# Filling a Glycine-Lined Groove on Peptide Deformylase

Some binding sites offer one obvious handle. This one, on a bacterial peptide deformylase, offers a mixture. Acidic residues D43, D62, E87 and E132 sit among greasy ones such as V45, V63, M85 and F124. H131 and S128 add polar helix surface, and glycines G44, G64 and G88 leave backbone exposed. A binder must bury oil, answer negative charge and satisfy bare backbone, all within a small area.

The binder is a nanobody, which reaches the target through three loops, CDR1, CDR2 and CDR3. Residues in both proteins are numbered sequentially along the chains shown.

Target, peptide deformylase: MGLLEIKKYPNPILREKCSSVKEITEEIKKLIKNMFETMYANDGVGLAAPQVGIKKRVIVVDVGQMPIALVNPKILKKKRKTWSMTEGCLSLPEIAVEVKRPQEVEIEGLDKYGKKVNMKVSGFLSRSLQHEIDHLDGILIIDKVGFLKKRRLIKQLMKITS

Starting nanobody: QVQLVESGGGLVQAGGSLRLSCAASGYAISFFTMGWYRQAPGKERELVAGIKRYDGSTYYADSVKGRFTISRDNAKNTVYLQMNSLKPEDTAVYYCAARMTGTVVVDYWGQGTQVTVSS

Predicted complex (target, then binder):
Amino acid sequence: MGLLEIKKYPNPILREKCSSVKEITEEIKKLIKNMFETMYANDGVGLAAPQVGIKKRVIVVDVGQMPIALVNPKILKKKRKTWSMTEGCLSLPEIAVEVKRPQEVEIEGLDKYGKKVNMKVSGFLSRSLQHEIDHLDGILIIDKVGFLKKRRLIKQLMKITS
Amino acid sequence: QVQLVESGGGLVQAGGSLRLSCAASGYAISFFTMGWYRQAPGKERELVAGIKRYDGSTYYADSVKGRFTISRDNAKNTVYLQMNSLKPEDTAVYYCAARMTGTVVVDYWGQGTQVTVSS
Repeated sequence: MGLLEIKKYPNPILREKCSSVKEITEEIKKLIKNMFETMYANDGVGLAAPQVGIKKRVIVVDVGQMPIALVNPKILKKKRKTWSMTEGCLSLPEIAVEVKRPQEVEIEGLDKYGKKVNMKVSGFLSRSLQHEIDHLDGILIIDKVGFLKKRRLIKQLMKITS
Repeated sequence: QVQLVESGGGLVQAGGSLRLSCAASGYAISFFTMGWYRQAPGKERELVAGIKRYDGSTYYADSVKGRFTISRDNAKNTVYLQMNSLKPEDTAVYYCAARMTGTVVVDYWGQGTQVTVSS
């Protein structure tokens, strides 16, 4: 029961590179729990810690199979085949853009207990994990479009979030 | 790709009941927030009822609260709308939708089923 405030563009935390988690403390476990609750309350499928004001490399996703939390996630391999899918972001209200990404990726990280995990993922899960990992490096979906469209989207966002 | 097929529409007298079904294929309905929408001639499509994917909680338009019930059967990959105490103003084409928002944005829609409530 810990709903966190979702930080909205142009909040500067959304552009920062997040720090690695050194230890899975009780604070980190509570963050993960609160991130899931916040994600679900907003009917989302993924959330990254900077979106809730925390500069740590923590992400959560749940695309309808099982909830997944990753600490210090890293993409190890990207399959050559790509696909386009419409993406949104809880930190970019009313923005939806078509984004081209690798269809399948191999990801490693720590689970919420600190256990090493390695997973090869595709579909909605692959898409969501790649999106949330971008957040950890300050990369937003508005960076994935051409200059004119990005400028229009930013103008739209400033009207919504000002 | 998700395909959604609505059934159970028809002509019914005011005060009557209908049960709409939405059979899904391609993906399990547990991936989506499932909803029923309706559109009367000359009007915009409006939400009728929804059921959230992660906890199964339901929500309704004020105009149908207490009369309509949304439910799902994950084993049959089907969503239902039980419509009781029907009124002429419930006359519309009813659409099933499978929606995902946030990081991934998808909207899948059925072709619709006609519900006509006569006085």

In the starting model, Y27, F31 and F32 of CDR1 lie against the target's F124, with F31 also reaching V63, G64 and Q65. In CDR2, R53 forms a salt bridge with D62 and Y54 rests on Y40. In CDR3, T103 meets S128, H131 and E132, while V105 pairs backbone to backbone with T86.

All the structures are computer models, and each ranking is a prediction of binding based on how good the modeled interface looks, not a measurement. Each round tests replacements on the parent, meaning the best design so far.

## CDR3 beside H131 and E132

The first round combines S30A, T103K and Y108F. It ranks far worse, so the parent stays. The model finds no reliable placement for this variant. In the parent, S30 and Y108 make only light contact, while T103 hydrogen-bonds to the target's E132. A lysine might be expected to suit that acid, so the contacts don't explain the result.

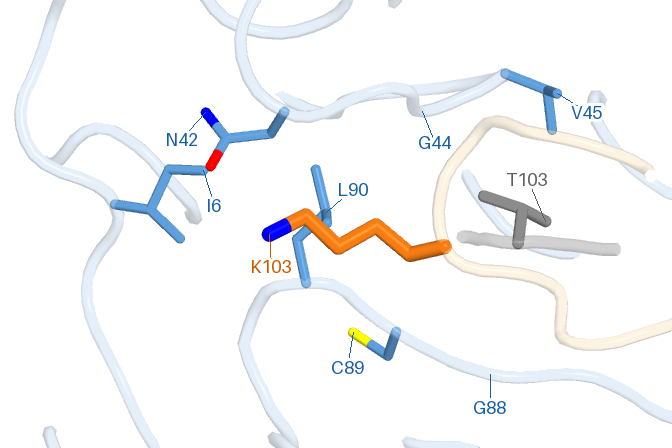
T103K in orange, laid onto the earlier design's pose, with the old side chain in gray and target residues I6, N42, G44, V45, G88, C89 and L90 in blue. Dashes in these pictures mark polar contacts in a single prediction; the text goes by what most predictions agree on, which may be fewer bonds.

The next round brings S30R, Y54W and T103D. It ranks better and becomes the parent. R30's side chain now hydrogen-bonds to the backbone of Q65, and W54 spreads over Y40, D43 and D62. D103 hydrogen-bonds to S128 and H131, although it places a negative charge near E132. The broader aromatic surface of tryptophan probably helps, but the three replacements arrive together and none can claim the gain.

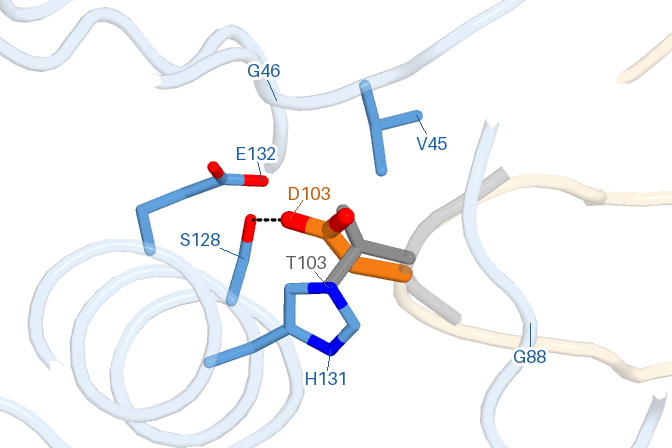
T103D, with target residues V45, G46, G88, S128, H131 and E132.

G102S, D103G and Y108R follow. The set ranks far worse and is dropped, with no trustworthy docking in the model. In the parent, G102 pairs with the backbone of G88, and D103 holds S128 and H131 through its side chain. Glycine has no side chain to do that job, which is a likely part of the loss.

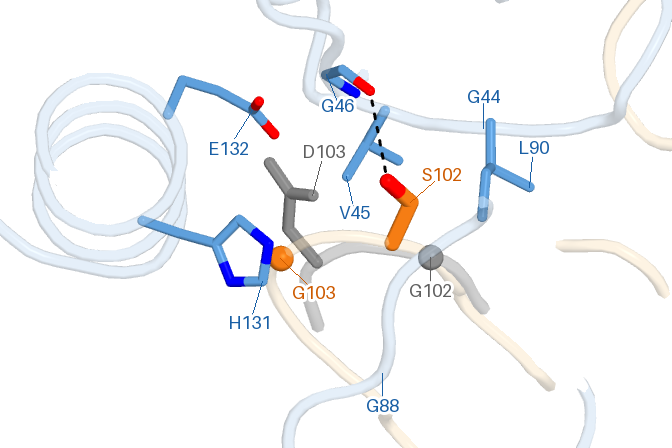
D103G and G102S, with target residues G44, V45, G46, G88, L90, H131 and E132.

Another round tries F31N, W54Y and D103S. It ranks about level with the parent, which is kept. N31 still touches V63 and G64 and adds a hydrogen bond to G64's backbone. Y54 retreats to Y40 alone, and S103 keeps S128 but no longer hydrogen-bonds to H131. Meanwhile R30 gains a salt bridge with D62. Contacts lost and gained may roughly cancel.

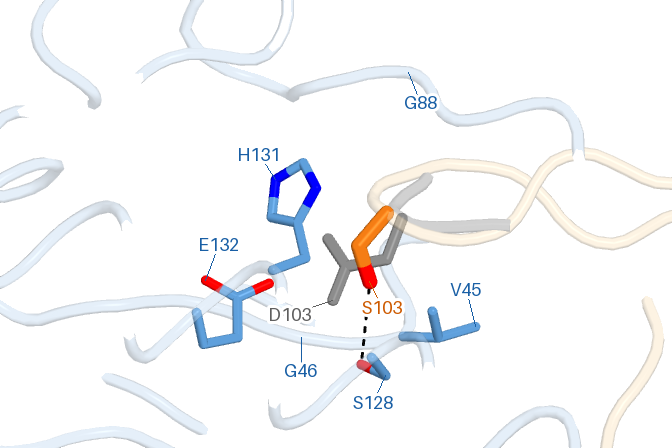
D103S, with target residues V45, G46, G88, S128, H131 and E132.

## CDR1 against F124 and the G64 backbone

Now Y27W, R30F and D103N are combined. The result ranks far worse, and the parent stands. The variant has no dependable modeled position. In the parent, the side chains of Y27 and R30 hydrogen-bond to the backbones of G64 and Q65. Phenylalanine at 30 cannot make such a bond, a plausible contributor to the drop.

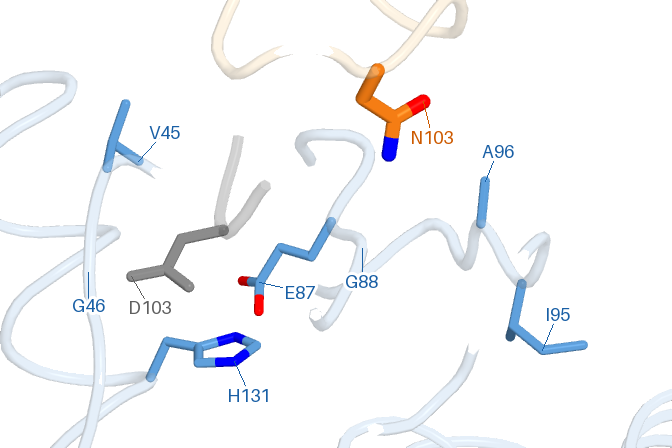
D103N, laid onto the earlier design's pose, with target residues V45, G46, E87, G88, I95, A96 and H131.

Y27K, R30N and V105I come next. This trio ranks worse, though not drastically, and is set aside. I105 keeps its backbone pairing with T86 and even reaches G88 and A96. K27 still touches F124 but loses the hydrogen bond to G64's backbone, while R53 loses its salt bridge with D43. The lost polar contacts may outweigh the extra greasy ones.

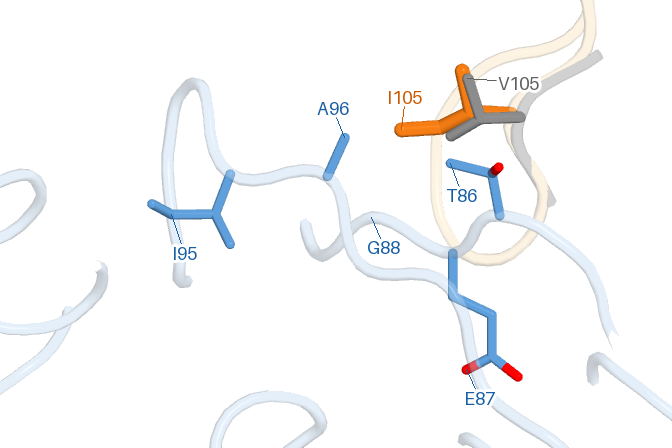
V105I, with target residues T86, E87, G88, I95 and A96.

A pair follows, R53N and D103S. It ranks worse, leaving the parent in place. N53 only grazes D43, where arginine had made a salt bridge. The neighboring K52 picks up a salt bridge with D43, yet T101 loses its hydrogen bond to that same residue. Asparagine carries no charge to offer an aspartate, which may account for some of the decline.

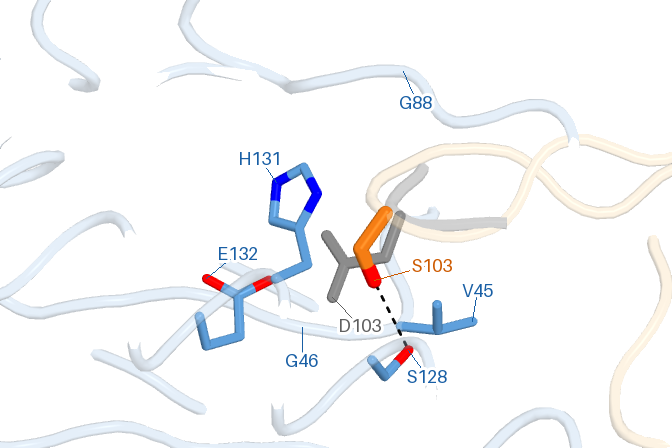
D103S, with target residues V45, G46, G88, S128, H131 and E132.

The following round joins R30V, T33S and D103R. It ranks far worse, and the parent is retained. The model again fails to settle on a convincing complex. T33 contacts D43 only lightly in the parent, but R30 hydrogen-bonds to the backbone of Q65. Valine's side chain cannot hydrogen-bond, so that anchor is probably missed.

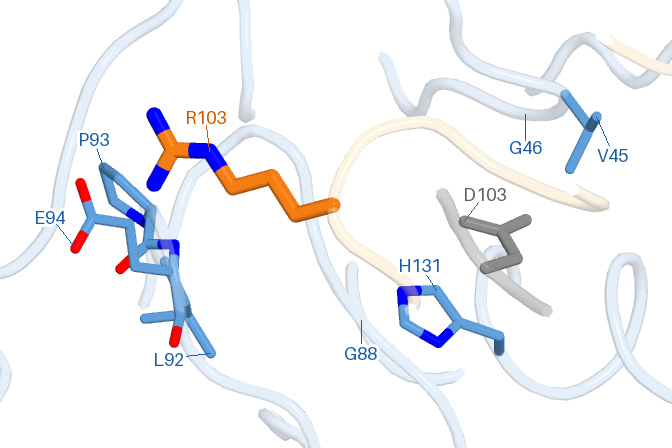
D103R, laid onto the earlier design's pose, with target residues V45, G46, G88, L92, P93, E94 and H131.

## CDR2 over D43 and Y40

Here R53Y, W54K and D103K are introduced together. They rank far worse, and the parent remains. No credible placement survives. W54 had covered Y40, D43 and D62 and hydrogen-bonded to the backbone of G44. Lysine brings a welcome charge for the aspartates but gives up the flat aromatic face that met Y40, a likely cost.

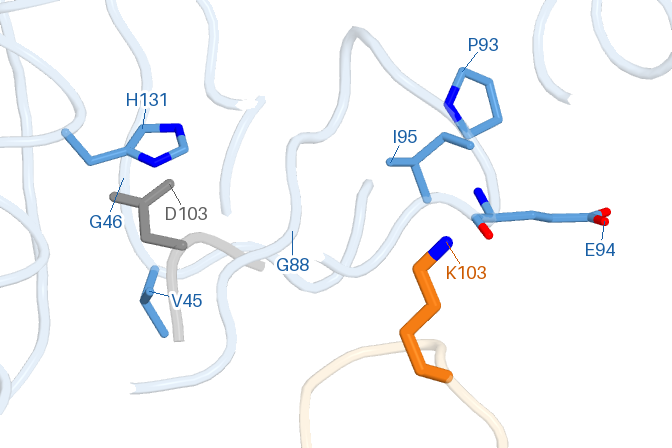
D103K, laid onto the earlier design's pose, with target residues V45, G46, G88, P93, E94, I95 and H131.

Y27F, T33P and D103N are the next combination. It ranks far worse and is not carried forward, as the model cannot place it with any assurance. Y27F looks mild, since the ring that meets F124 is kept. But phenylalanine lacks tyrosine's hydroxyl, and so cannot make the side-chain hydrogen bond to G64's backbone. That may matter, though T33P and D103N are not separated from it.

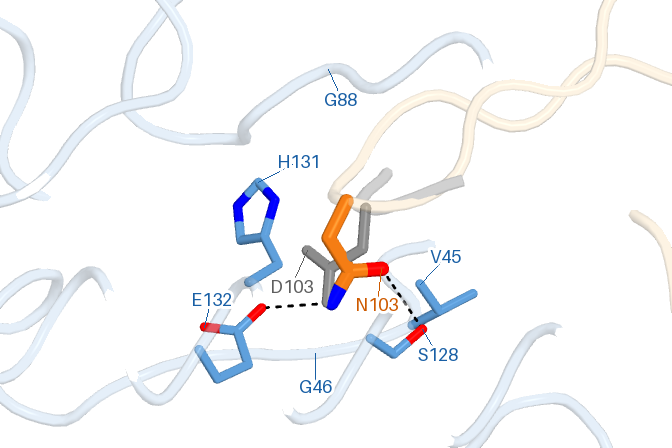
D103N, with target residues V45, G46, G88, S128, H131 and E132.

Then Y27Q, R53N and V104T are tested. The variant ranks far worse, and the parent holds. Its modeled docking is unreliable. V104 had been nestled against M85, F124 and R127. Threonine is similar in size but more polar, probably a poorer match for the greasy part of that surface.

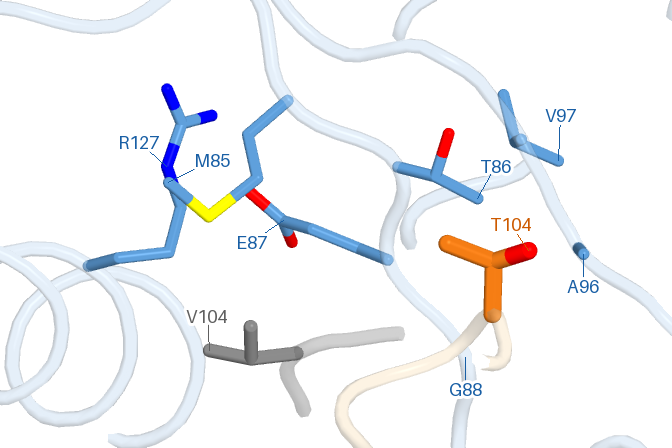
V104T, laid onto the earlier design's pose, with target residues M85, T86, E87, G88, A96, V97 and R127.

The next pair is F31G and R53N. It ranks better and becomes the new parent. G31 gives up F31's contact with V63, and N53 gives up the salt bridge with D43. In return, R30 forms a salt bridge with D62, K52 forms one with D43, and Y27's side chain hydrogen-bonds to the backbone of V63. Removing the bulky phenylalanine may give these neighbors room. R53N ranked worse alongside D103S, so its effect seems to depend on its company.

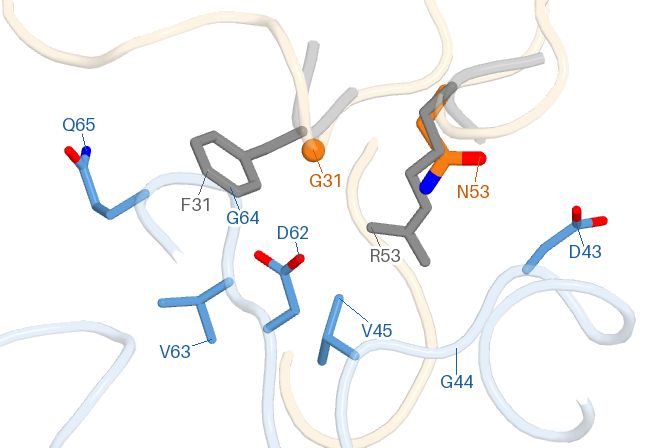
F31G and R53N, with target residues D43, G44, V45, D62, V63, G64 and Q65.

## CDR1 and CDR3 along the groove

On this parent, Y27K, G31S and V105E are tried. They rank far worse and are discarded, with no firm position in the model. V105 sits against T86 and E87 in the parent. Glutamate there would put a negative charge beside the target's own E87, and repulsion between the two is a reasonable suspect.

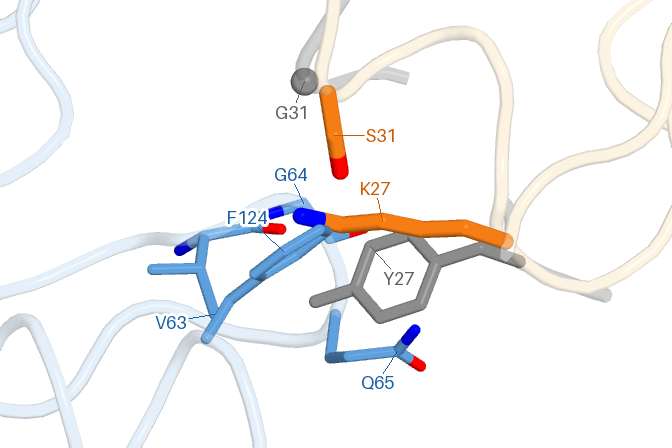
Y27K and G31S, laid onto the earlier design's pose, with target residues V63, G64, Q65 and F124.

A28G, G31A and D103S make up the next round. It ranks better and replaces the parent. G28 has no lasting contact, A31 regains a small touch on V63, and N53's side chain hydrogen-bonds to D43's backbone. S103 keeps its hydrogen bond to S128 and stays against H131. It also removes the negative charge near E132, which may ease repulsion. Even so, D103S ranked level or worse in earlier company, so it can't be credited alone.

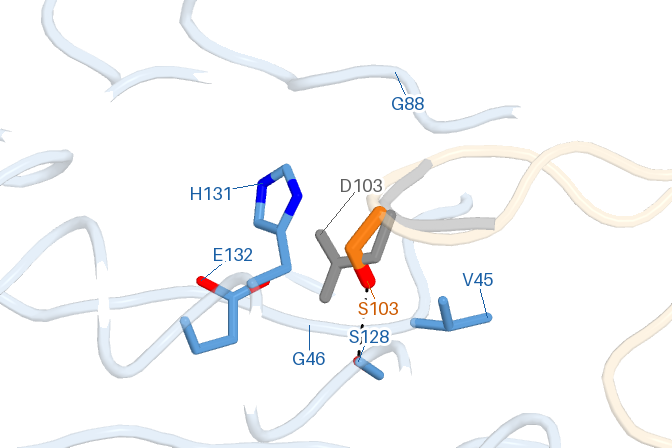
D103S, with target residues V45, G46, G88, S128, H131 and E132.

R30E, F32L and W54F come after that. The trio ranks far worse, and the parent stays. The model has no confidence in where it sits. In the parent, R30 forms a salt bridge with D62. Glutamate reverses the charge and would set acid against acid, a likely source of trouble.

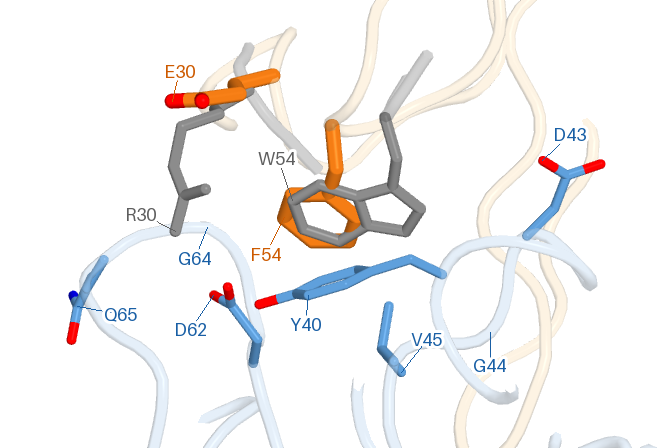
W54F and R30E, with target residues Y40, D43, G44, V45, D62, G64 and Q65.

Another round offers Y27I, N53G and S103A. It ranks far worse and goes no further, although this time the model still shows a defined interface. I27 keeps F124 but loses the hydrogen bond to V63's backbone, G53 loses the one to D43's backbone, and A103 loses the one to S128. A103 does pair with the backbone of G88. Three missing side-chain hydrogen bonds plausibly add up.

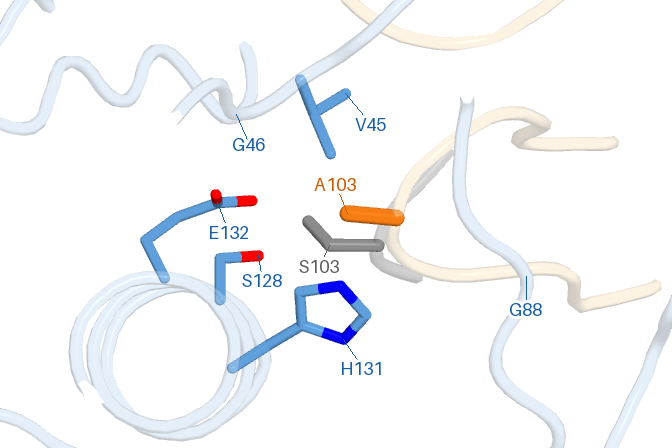
S103A, with target residues V45, G46, G88, S128, H131 and E132.

A31Q and V104F are then paired. They rank far worse, and the parent is unchanged. No dependable complex emerges. A31 touches V63, and V104 fits against F124, R127 and S128. Both replacements are much larger, so crowding is a fair guess, but the two are not tested apart.

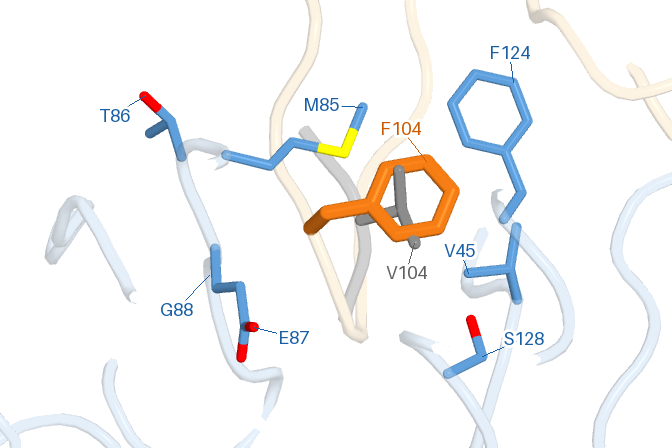
V104F, with target residues V45, M85, T86, E87, G88, F124 and S128.

With that, the parent from the A28G, G31A and D103S round stands as the best design overall. It ranks far better than the starting nanobody, and its modeled interface is confident.

Final nanobody: QVQLVESGGGLVQAGGSLRLSCAASGYGIRAFTMGWYRQAPGKERELVAGIKNWDGSTYYADSVKGRFTISRDNAKNTVYLQMNSLKPEDTAVYYCAARMTGSVVVDYWGQGTQVTVSS

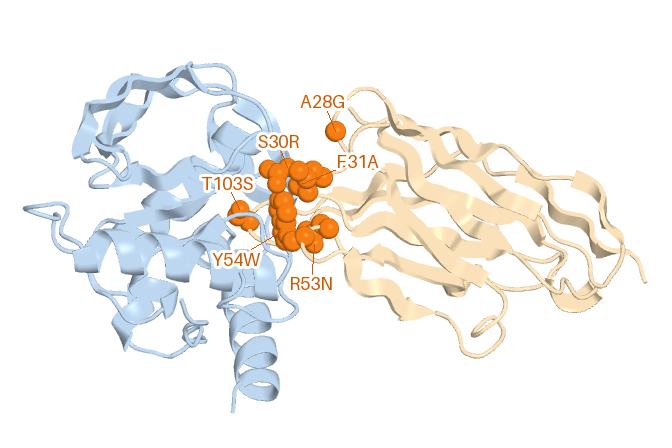
The whole final complex, with the target in pale blue, the binder in pale orange, and the side chains that differ from the start as orange spheres.

## What this target wants from a binder

The predictions favor a tyrosine at 27, with its ring on F124 and its side chain hydrogen-bonded to nearby backbone. Every replacement tried there ranked lower, always in company. Position 30 favors arginine, which can reach D62 and the G64 backbone. Greasy or acidic side chains there appeared only in losing sets. At 31, small looks best: glycine and then alanine arrived with gains, while asparagine came out level.

In CDR2, tryptophan at 54 covers Y40, D43 and D62. Tyrosine held level in one combination, but phenylalanine and lysine came with large losses. K52 can answer D43's charge, leaving 53 open to asparagine, though that replacement succeeded only in the right setting.

In CDR3, position 103 favors a short side chain that can hydrogen-bond to S128, with serine in the best design. Lysine, arginine, asparagine, glycine and alanine all fell in sets that ranked far worse. Valine suits 104, where both a more polar and a much larger side chain coincided with failure. It also suits 105, beside E87, where an added acid looks risky. Because every round changed several residues at once, these are leanings to test one at a time, not settled rules.